# Designing a minibinder against an ester cyclase

The target is an ester cyclase from a Chloroflexia bacterium.

Target sequence: MSNHTQATDQSVHHMELFRKVVEDGFTRANFTVIDEIVAPHIAEHQAGMGQGPAGVKGAISYLHSVFPDFTLTVEDMTCDGDKVWSRLRARGTHDGPHMGIPPTGRQIDITVFDICRFEDGMMVEHWGVPDRFTILEQLGMLPTPQTAGT

Starting binder sequence: DDPDDEVAADEAIDPLEYLILGLQVLARVAEVEAQGDLDPETRRKARRARRLGRRWLRAFEEAERRQ

Predicted complex (target, then binder):
């Protein structure tokens, strides 16, 4: 029973840290939160992310350069063992070049699936998968199928 | 061919994501073109989207050769 209670407390703590990285770090560009939570040796599986806390800060800076009003919020999450599993919402206005696309002024509102492994209050491993196809559709880069008509 | 091929590969997207995204884009183009009688704006978007999709498939093939 005490081991179960301790694991539950640590799981809540890791989810709180994850939310801080997402909402304080990414949405508010708070780099102090990144330095406090992201381990120097973080194992990054998402291509295009740089290494360590500097890589995470670089990604945040890039996102805000493309979407000055960028927000990333936790829509749903759970902790299973040492991993936080989440569904995030990314939003912003496309005001800079992105994926080889010049700024369109259109808004994105997409899902990101994210997994972070924690050890002793530090984020040590990350996977992230943004819905890039929906970004293309929202930016007007895809032809639209005709609706069935008469 | 497409003058932007090198740029897509250098965006450091996971090779599997290049494949999936390229296939999704080309499938959308095929769906729209199968409907026929495209207005000029839709035809222009289809050409552009096809170039993007092909670029990402080539980026996947290039990443596979390096492995």
């Amino acid at each position: 029973m005490s081991n179960h209670t301790q694991a539950t407390d640590q799981s809540v703590h890791h989810m709180e840290l994850f939310r801080k990285v997402v909402e304080d770090g990414f949405t508010r560009a708070n780099f102090t939160v990144i330095d406090e939570i992201v381990a120097p040796h973080i194992a990054e599986h998402q291509a295009g992310m740089g290494q360590g806390p500097a890589g995470v800060k670089g990604a945040i800076s890039y996102l805000h350069s493309v979407f000055p009003d960028f927000t990333l919020t936790v829509e749903d999450m759970t902790c299973d063992g040492d991993k936080v599993w989440s569904r995030l919402r990314a939003r912003g206005t496309h005001d800079g070049p992105h994926m080889g696309i010049p700024p369109t002024g259109r808004q994105i509102d997409i899902t990101v699936f994210d997994i972070c492994r924690f050890e002793d209050g530090m984020m040590v491993e990350h996977w992230g998968v943004p819905d890039r196809f929906t970004i293309l559709e929202q930016l007007g880069m895809l032809p639209t199928p005709q609706t069935a008509g008469t | 061919d497409d003058p932007d091929d090198e740029v897509a590969a250098d965006e450091a997207i996971d090779p599997l994501e290049y494949l999936i995204l390229g296939l999704q884009v080309l499938a959308r183009v095929a769906e729209v073109e199968a409907q026929g009688d495209l207005d000029p704006e839709t035809r222009r978007k289809a050409r552009r989207a096809r170039r993007l999709g092909r670029r990402w498939l080539r980026a996947f093939e290039e990443a596979e050769r390096r492995q």

All structures and outcomes here are computed predictions, untested by experiment.

## Step 1

In binder helix 1, L21 rests against target R132, F133 and L136, and V25 against target F133 and L142. How do L21I and V25L compare with the starting design?

Predicted affinity falls sharply, so the starting design remains the parent sequence. The variant has no reliable placement on the target. Both replacements stay hydrophobic but change branching, which suggests that shape matters around target F133.

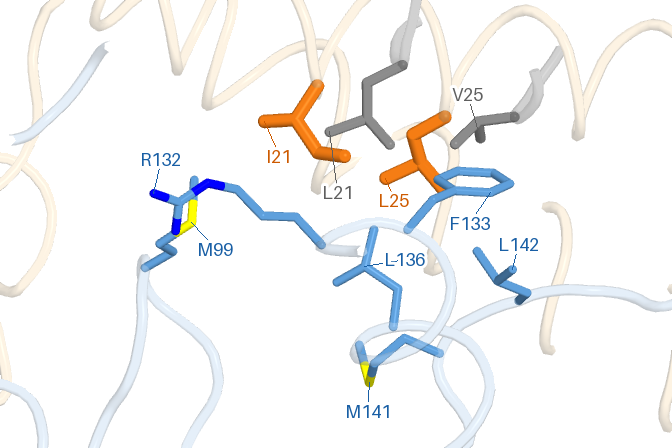
L21I and V25L near target F133, L136 and L142, with old side chains gray, new ones orange and target residues blue. These views use one predicted model apiece and draw its polar contacts as dashes; the description keeps to bonds found in a majority of the models.

## Step 2

Binder loop residue E11 touches target M99 and hydrogen-bonds to the G100 backbone, while A46 in binder helix 2 meets target P143. What follows from E11F and A46P?

The calculation strongly disfavors the pair, which is dropped. No dependable complex emerges. Phenylalanine lacks glutamate's hydrogen-bonding group and proline tends to break helices, so either could be responsible.

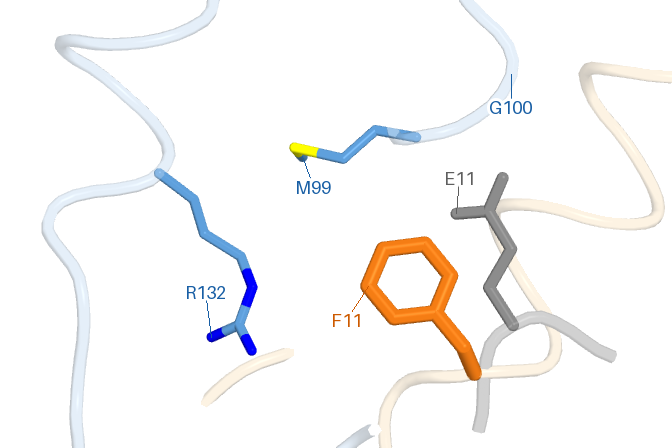
E11F beside target M99, G100 and R132.

## Step 3

Q35 in binder helix 1 lies against target P145 and Q146, hydrogen-bonding to the latter's backbone. A49 in binder helix 2 grazes target M141, L142 and P143. What do Q35T and A49L do?

Computed binding goes far down, and the parent sequence stays. The new contacts are uncertain, but threonine may be too short to reach the target backbone, or leucine may crowd the interface.

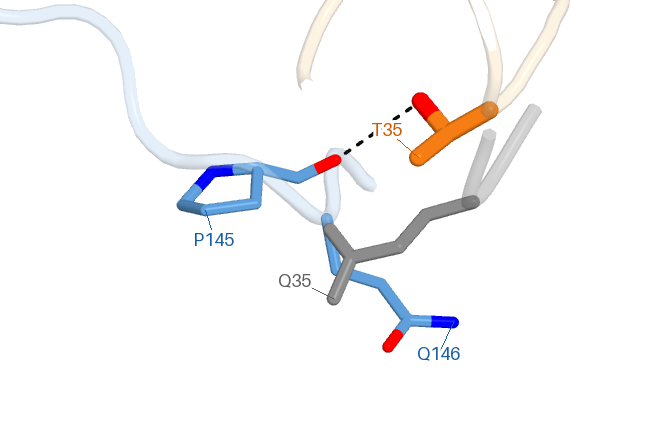
Q35T with target P145 and Q146.

## Step 4

Binder Q24 and V25, in helix 1, both touch target F133, and V25 also meets target L142. Where does a variant with Q24R and V25L rank?

It ranks lower and is set aside, with no clear binding arrangement. Arginine might be repelled by target R132. V25L also appeared in step 1, making it a suspect, though neither step isolates it.

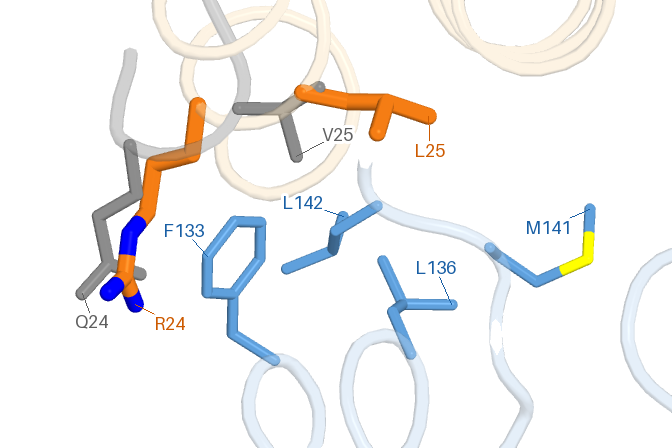
Q24R and V25L near target F133, L136, M141 and L142.

## Step 5

Binder loop residue I13 brushes target A47 and R132, and E17 in binder helix 1 forms a salt bridge with that arginine. What is the effect of I13K and E17Y?

Predicted affinity is about level, so neither is kept. Binder K13 lies along target E44 to A47 and hydrogen-bonds to the Q46 and M49 backbones. Binder Y17 touches target V129, P130 and R132, bonding to the P130 backbone. These gains may only offset losing the salt bridge and some packing on target L136 and M141.

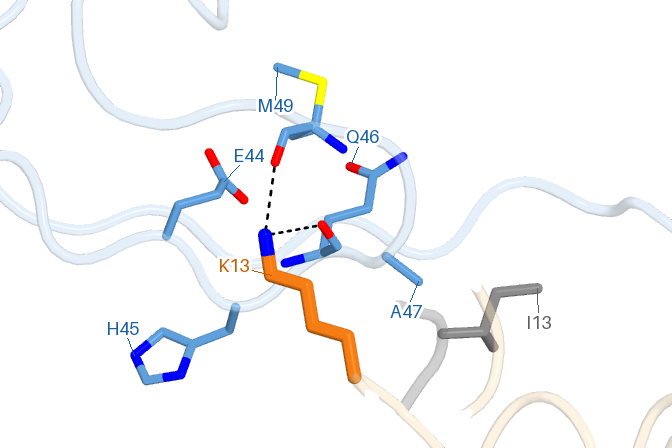
I13K with target E44 to A47 and M49, the old binder superimposed on the new pose.

## Step 6

Binder E17 pairs with target R132, binder Q24 and E31 touch target F133 and P145 respectively, and binder A49 skims target M141 to P143. How do E17F, Q24Y, E31D and A49R fare?

The modelled interaction gets much weaker, and all four are discarded. With no trustworthy pose, the cause is open. Plausible costs include removing the salt bridge and placing arginine beside a hydrophobic stretch.

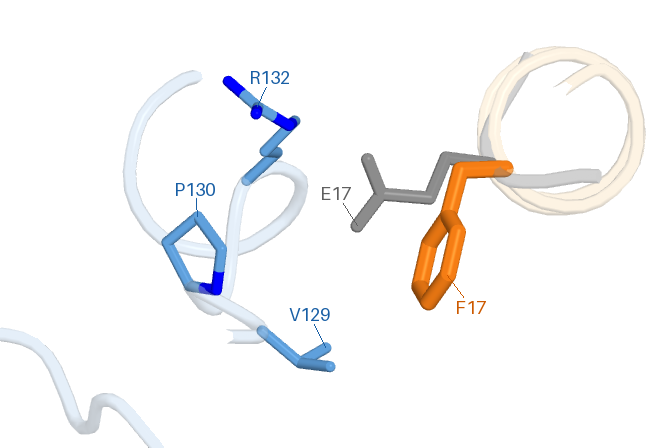
E17F near target V129, P130 and R132, with the variant overlaid on the earlier pose.

## Step 7

Binder L21 contacts target R132, F133 and L136, while binder Q35 contacts target P145 and Q146. What happens with L21I and Q35R?

Computed binding goes down, leaving the parent sequence in place. The variant cannot be positioned with confidence. Together with steps 1 and 3, this hints that the original leucine and glutamine fit their sites, although each replacement came with another.

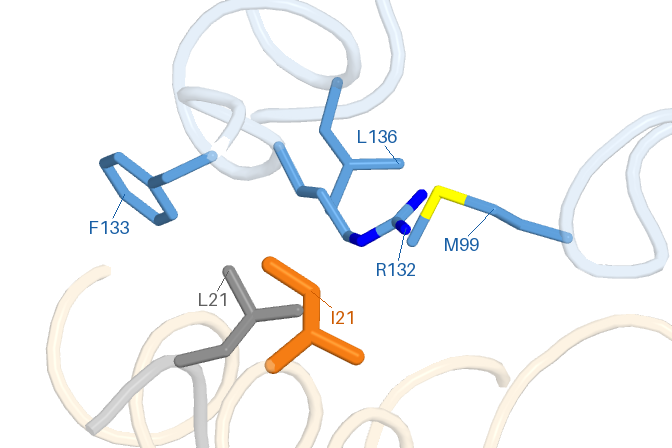
L21I among target M99, R132, F133 and L136.

## Step 8

R28 in binder helix 1 lies against target F133, P143 and P145, makes a salt bridge with target E137 and hydrogen-bonds to the P143 backbone. Binder E11 meets target M99 and G100. How does the calculation treat E11M and R28G?

It strongly disfavors them, and neither is retained. No credible pose is found. Glycine removes a side chain that supplies both packing and charge pairing, and it can loosen a helix. That is a likely cost, though E11M may contribute.

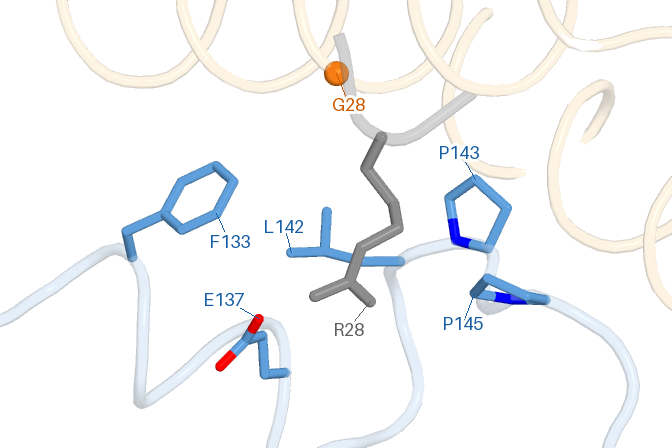
R28G with target F133, E137, P143 and P145.

## Step 9

In binder helix 2, K45 touches target L142 and P143, and W56 touches target M99 and L136. What comes of K45I and W56Y?

Predicted affinity rises, and this variant becomes the parent sequence. Binder I45 keeps lysine's partners, while binder Y56 hydrogen-bonds to the target M99 backbone. Binder V29 now reaches target P143, and binder L52 reaches target L136 and M141. Isoleucine probably suits its nonpolar neighbors better than lysine, but the tyrosine could matter as much.

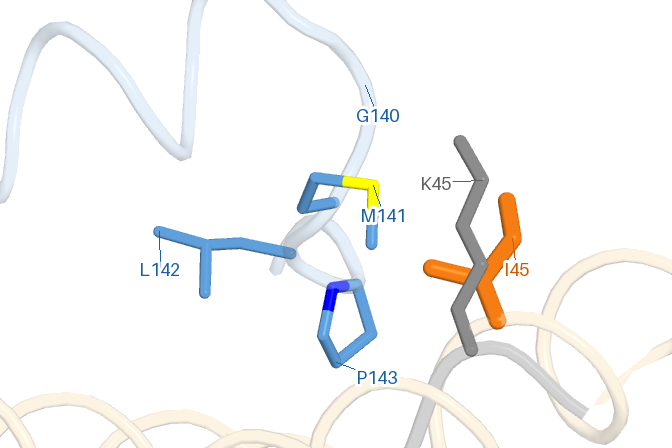
K45I beside target G140 to P143.

## Step 10

Binder E11 now contacts target H98 and M99. In binder helix 1, R28 keeps its network around target E137, V29 meets target P143, and E31 meets target P145. How do E11D, R28G, V29A and E31F rank?

They rank far lower and are abandoned. The binder's placement is unresolved. As in step 8, losing the arginine is a reasonable explanation, but three other replacements prevent a firm assignment.

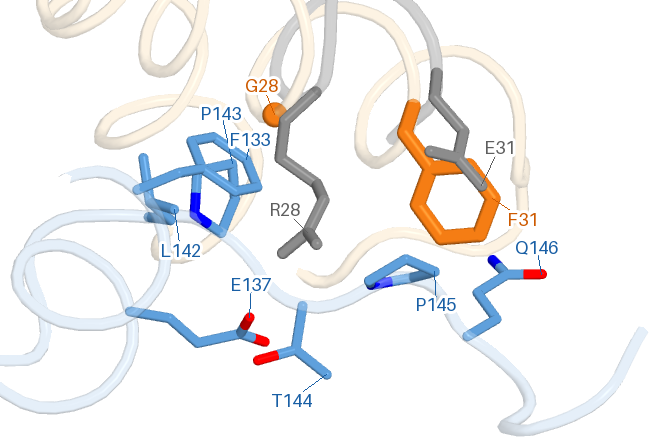
R28G and E31F near target F133, E137, P143 and P145, with the variant overlaid on the earlier pose.

## Step 11

In the binder loop, E6 has no lasting target contact and A12 touches target G48. Do E6I and A12V change computed binding?

It stays much the same, and the parent sequence is retained. Binder I6 rests on target G100, while binder V12 only grazes target G48, Y62 and R132. Binder I13 and D14 gain contacts with target M99 and A47 respectively. The contacts do not explain why this extra packing brings no benefit.

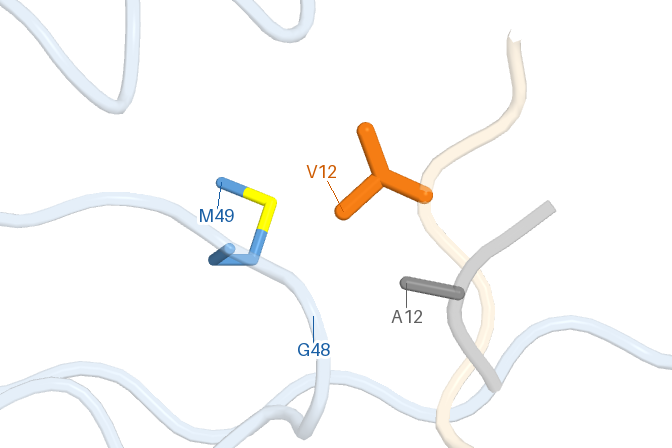
A12V next to target G48 and M49.

## Step 12

Binder E11 contacts target H98 and M99, and binder R28 pairs with target E137. In binder helix 2, A46 meets target P143, while R48 touches target M141 and hydrogen-bonds to the G140 backbone. What results from E11K, R28K, A46R and R48Q?

Predicted affinity falls steeply, so none carries forward. There is no reliable pose to inspect. Lysine keeps the charge at binder position 28 but may not reproduce arginine's hydrogen bonds, and position 46 may lack room for a long side chain.

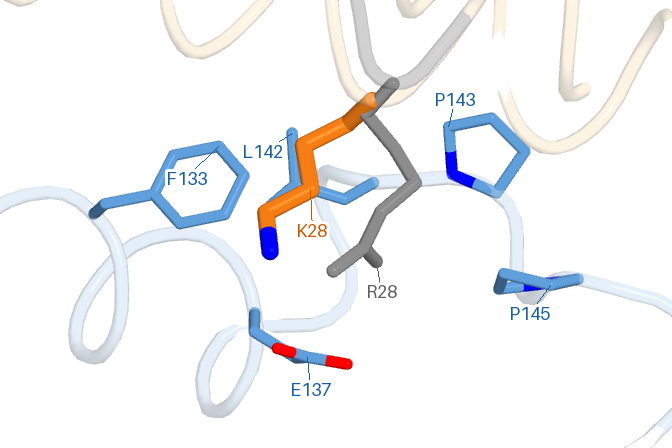
R28K near target F133, E137 and P143, with the variant overlaid on the earlier pose.

## Step 13

In the binder loop, A9 has no steady partner, A12 touches target G48, I13 touches target R132, and D14 brushes target A47. What do A9P, A12V, I13V and D14S do together?

The modelled interaction gets stronger, and all four enter the parent sequence. Binder V12 meets target Y62, V13 meets target M99 and R132, S14 meets target A47, and P9 skims target M99 and G100.

Binder D10 gains hydrogen bonds to target Y62 and the M99 backbone, and binder V7 reaches target P102. Meanwhile binder E11 releases target M99, and binder L52 leaves target L136. The loop appears to settle differently, perhaps stiffened by proline. A12V brought no net gain alongside E6I in step 11, so any benefit from it may depend on its neighbors.

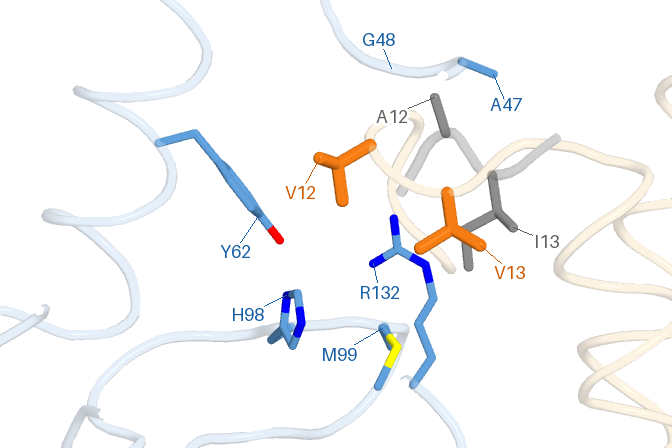
A12V and I13V with target G48, Y62, M99 and R132.

## Step 14

Binder V12 sits against target Y62, and T42 in binder helix 2 lightly contacts target P143. How do V12A and T42E fare?

The pair is disfavored by the calculation and is not kept. Binder A12 merely brushes target A47, G48 and R132, and binder E42 has no consistent partner. Lost packing against the tyrosine ring is a plausible cause, though T42E cannot be excluded.

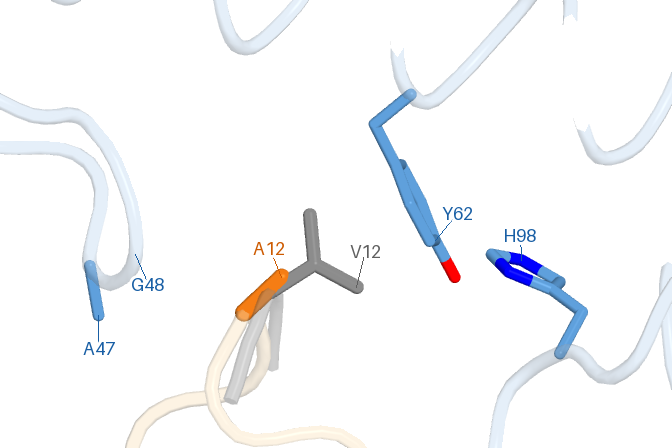
V12A near target A47, G48, Y62 and H98.

## Step 15

Binder D10 hydrogen-bonds to target Y62 and the M99 backbone, while binder R48 lies against target M141. What is predicted for D10F and R48E?

Computed binding drops a long way, and the parent sequence stands. No convincing complex forms. Phenylalanine cannot make aspartate's side-chain hydrogen bonds, and glutamate may suit the backbone carbonyls near target G140 poorly.

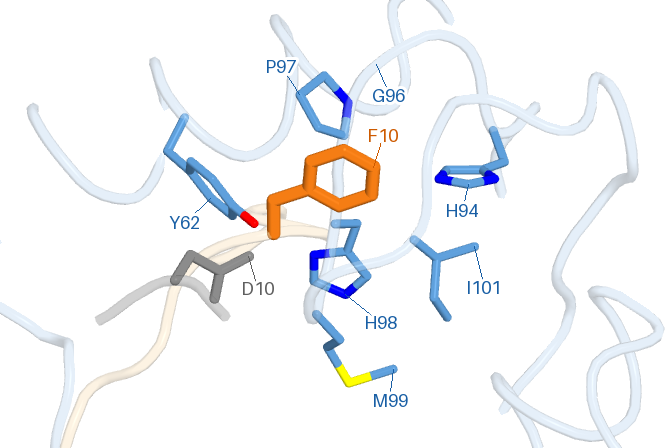
D10F near target Y62, H98 and M99, with the variant overlaid on the earlier pose.

## Step 16

Neither E6 in the binder loop nor R54 in binder helix 2 contacts the target steadily. Where do E6I and R54N leave the design?

It ranks higher and becomes the parent sequence. Binder I6 just reaches target G100 and P102, binder N54 has no steady partner, and binder R55 loses a hydrogen bond to the target G100 backbone. These contacts do not explain the gain, and E6I was also part of the neutral pair in step 11.

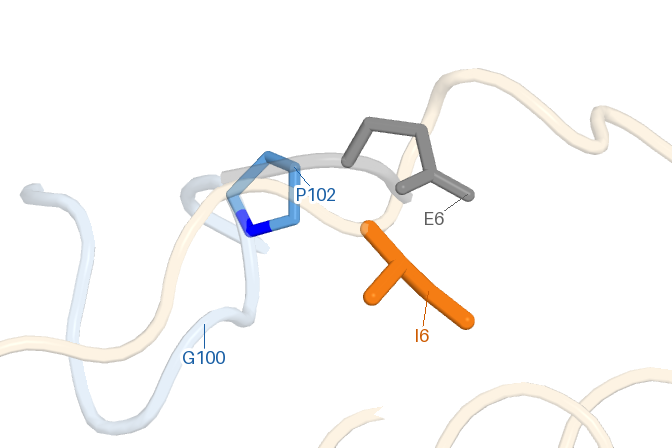
E6I beside target G100 and P102.

## Step 17

Binder I6 grazes target G100 and P102, while L23 in binder helix 1 has no persistent target contact. What follows from I6L and L23R?

The calculation favors them, and both join the parent sequence. Binder L6 lightly touches target G100, P102 and M141, and binder R23 makes no stable target contact. So little changes that the reason is unclear, though arginine may suit a position outside the interface better than leucine.

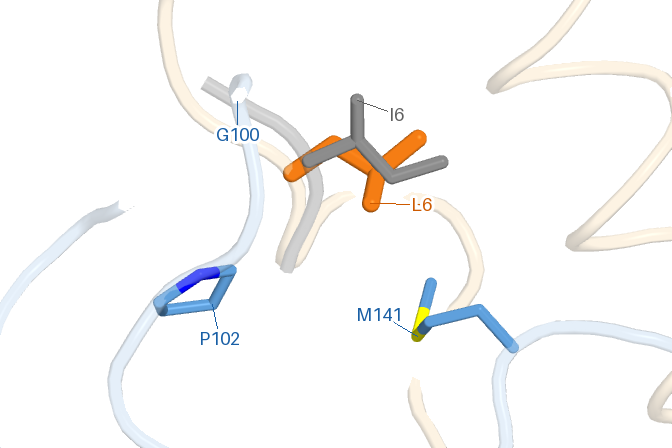
I6L with target G100, P102 and M141.

## Step 18

Binder loop residue V7 rests on target G100, and their backbones share a hydrogen bond. Binder R48 touches target M141 and bonds to the G140 backbone. What happens with V7Q and R48L?

The modelled interaction becomes far weaker, and both are rejected. Binder L48 still touches target M141 but lacks the hydrogen bond, and binder Q7 has no steady contact. The pose shifts: binder L21 gains target L136, but binder D10 loses its bonds to target Y62 and M99. One or both original residues probably help hold the loop in position.

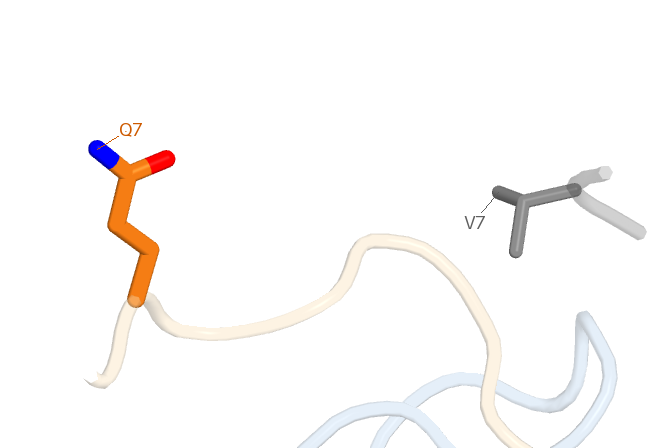
V7Q with the old binder superimposed on the new pose and no target residue within drawing range.

## What the predictions favor

The best design is the parent sequence from step 17: DDPDDLVAPDEVVSPLEYLILGRQVLARVAEVEAQGDLDPETRRIARRARRLGNRYLRAFEEAERRQ

It carries E6L, A9P, A12V, I13V, D14S, L23R, K45I, R54N and W56Y. It ranks far higher than the start, and its interface is predicted with confidence.

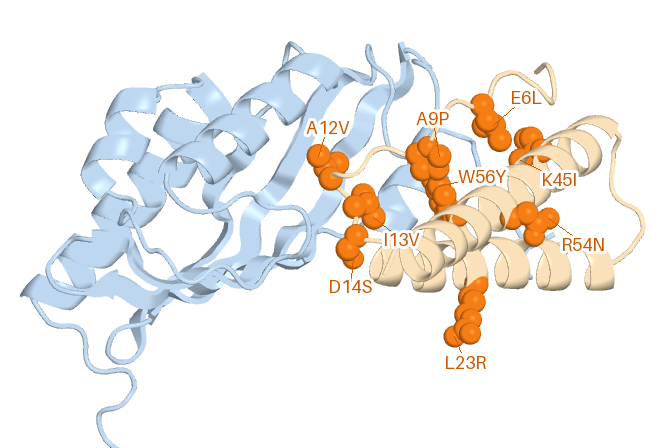
The final complex, with the target pale blue, the binder pale orange and side chains that differ from the start as orange spheres.

Every step combines replacements, so preferences at single positions are inferences. In binder helix 1, the predictions favor hydrophobic L21, V25, V29 and V32 against target F133 and the stretch from L142 to P145. Polar residues complete this face: binder R28 pairs with target E137, binder Q35 bonds to the target Q146 backbone, and binder E17 pairs with target R132, although tyrosine is tolerated at 17 alongside I13K.

In binder helix 2, they favor nonpolar I45 and small A46 at target P143, with R48 and Y56 offering hydrogen bonds to the backbones of target G140 and M99. In the binder loop, they favor V7 against target G100, compact V12 and V13 against target Y62 and M99, and D10 hydrogen-bonding to those same two residues.

The calculation disfavors combinations that replace binder D10, R28, Q35 or R48, alter branching at 21 or 25, put proline at 46, or add bulk at 46 or 49. The preferred designs preserve the contacting face of helix 1 while adjusting the loop and helix 2 around it.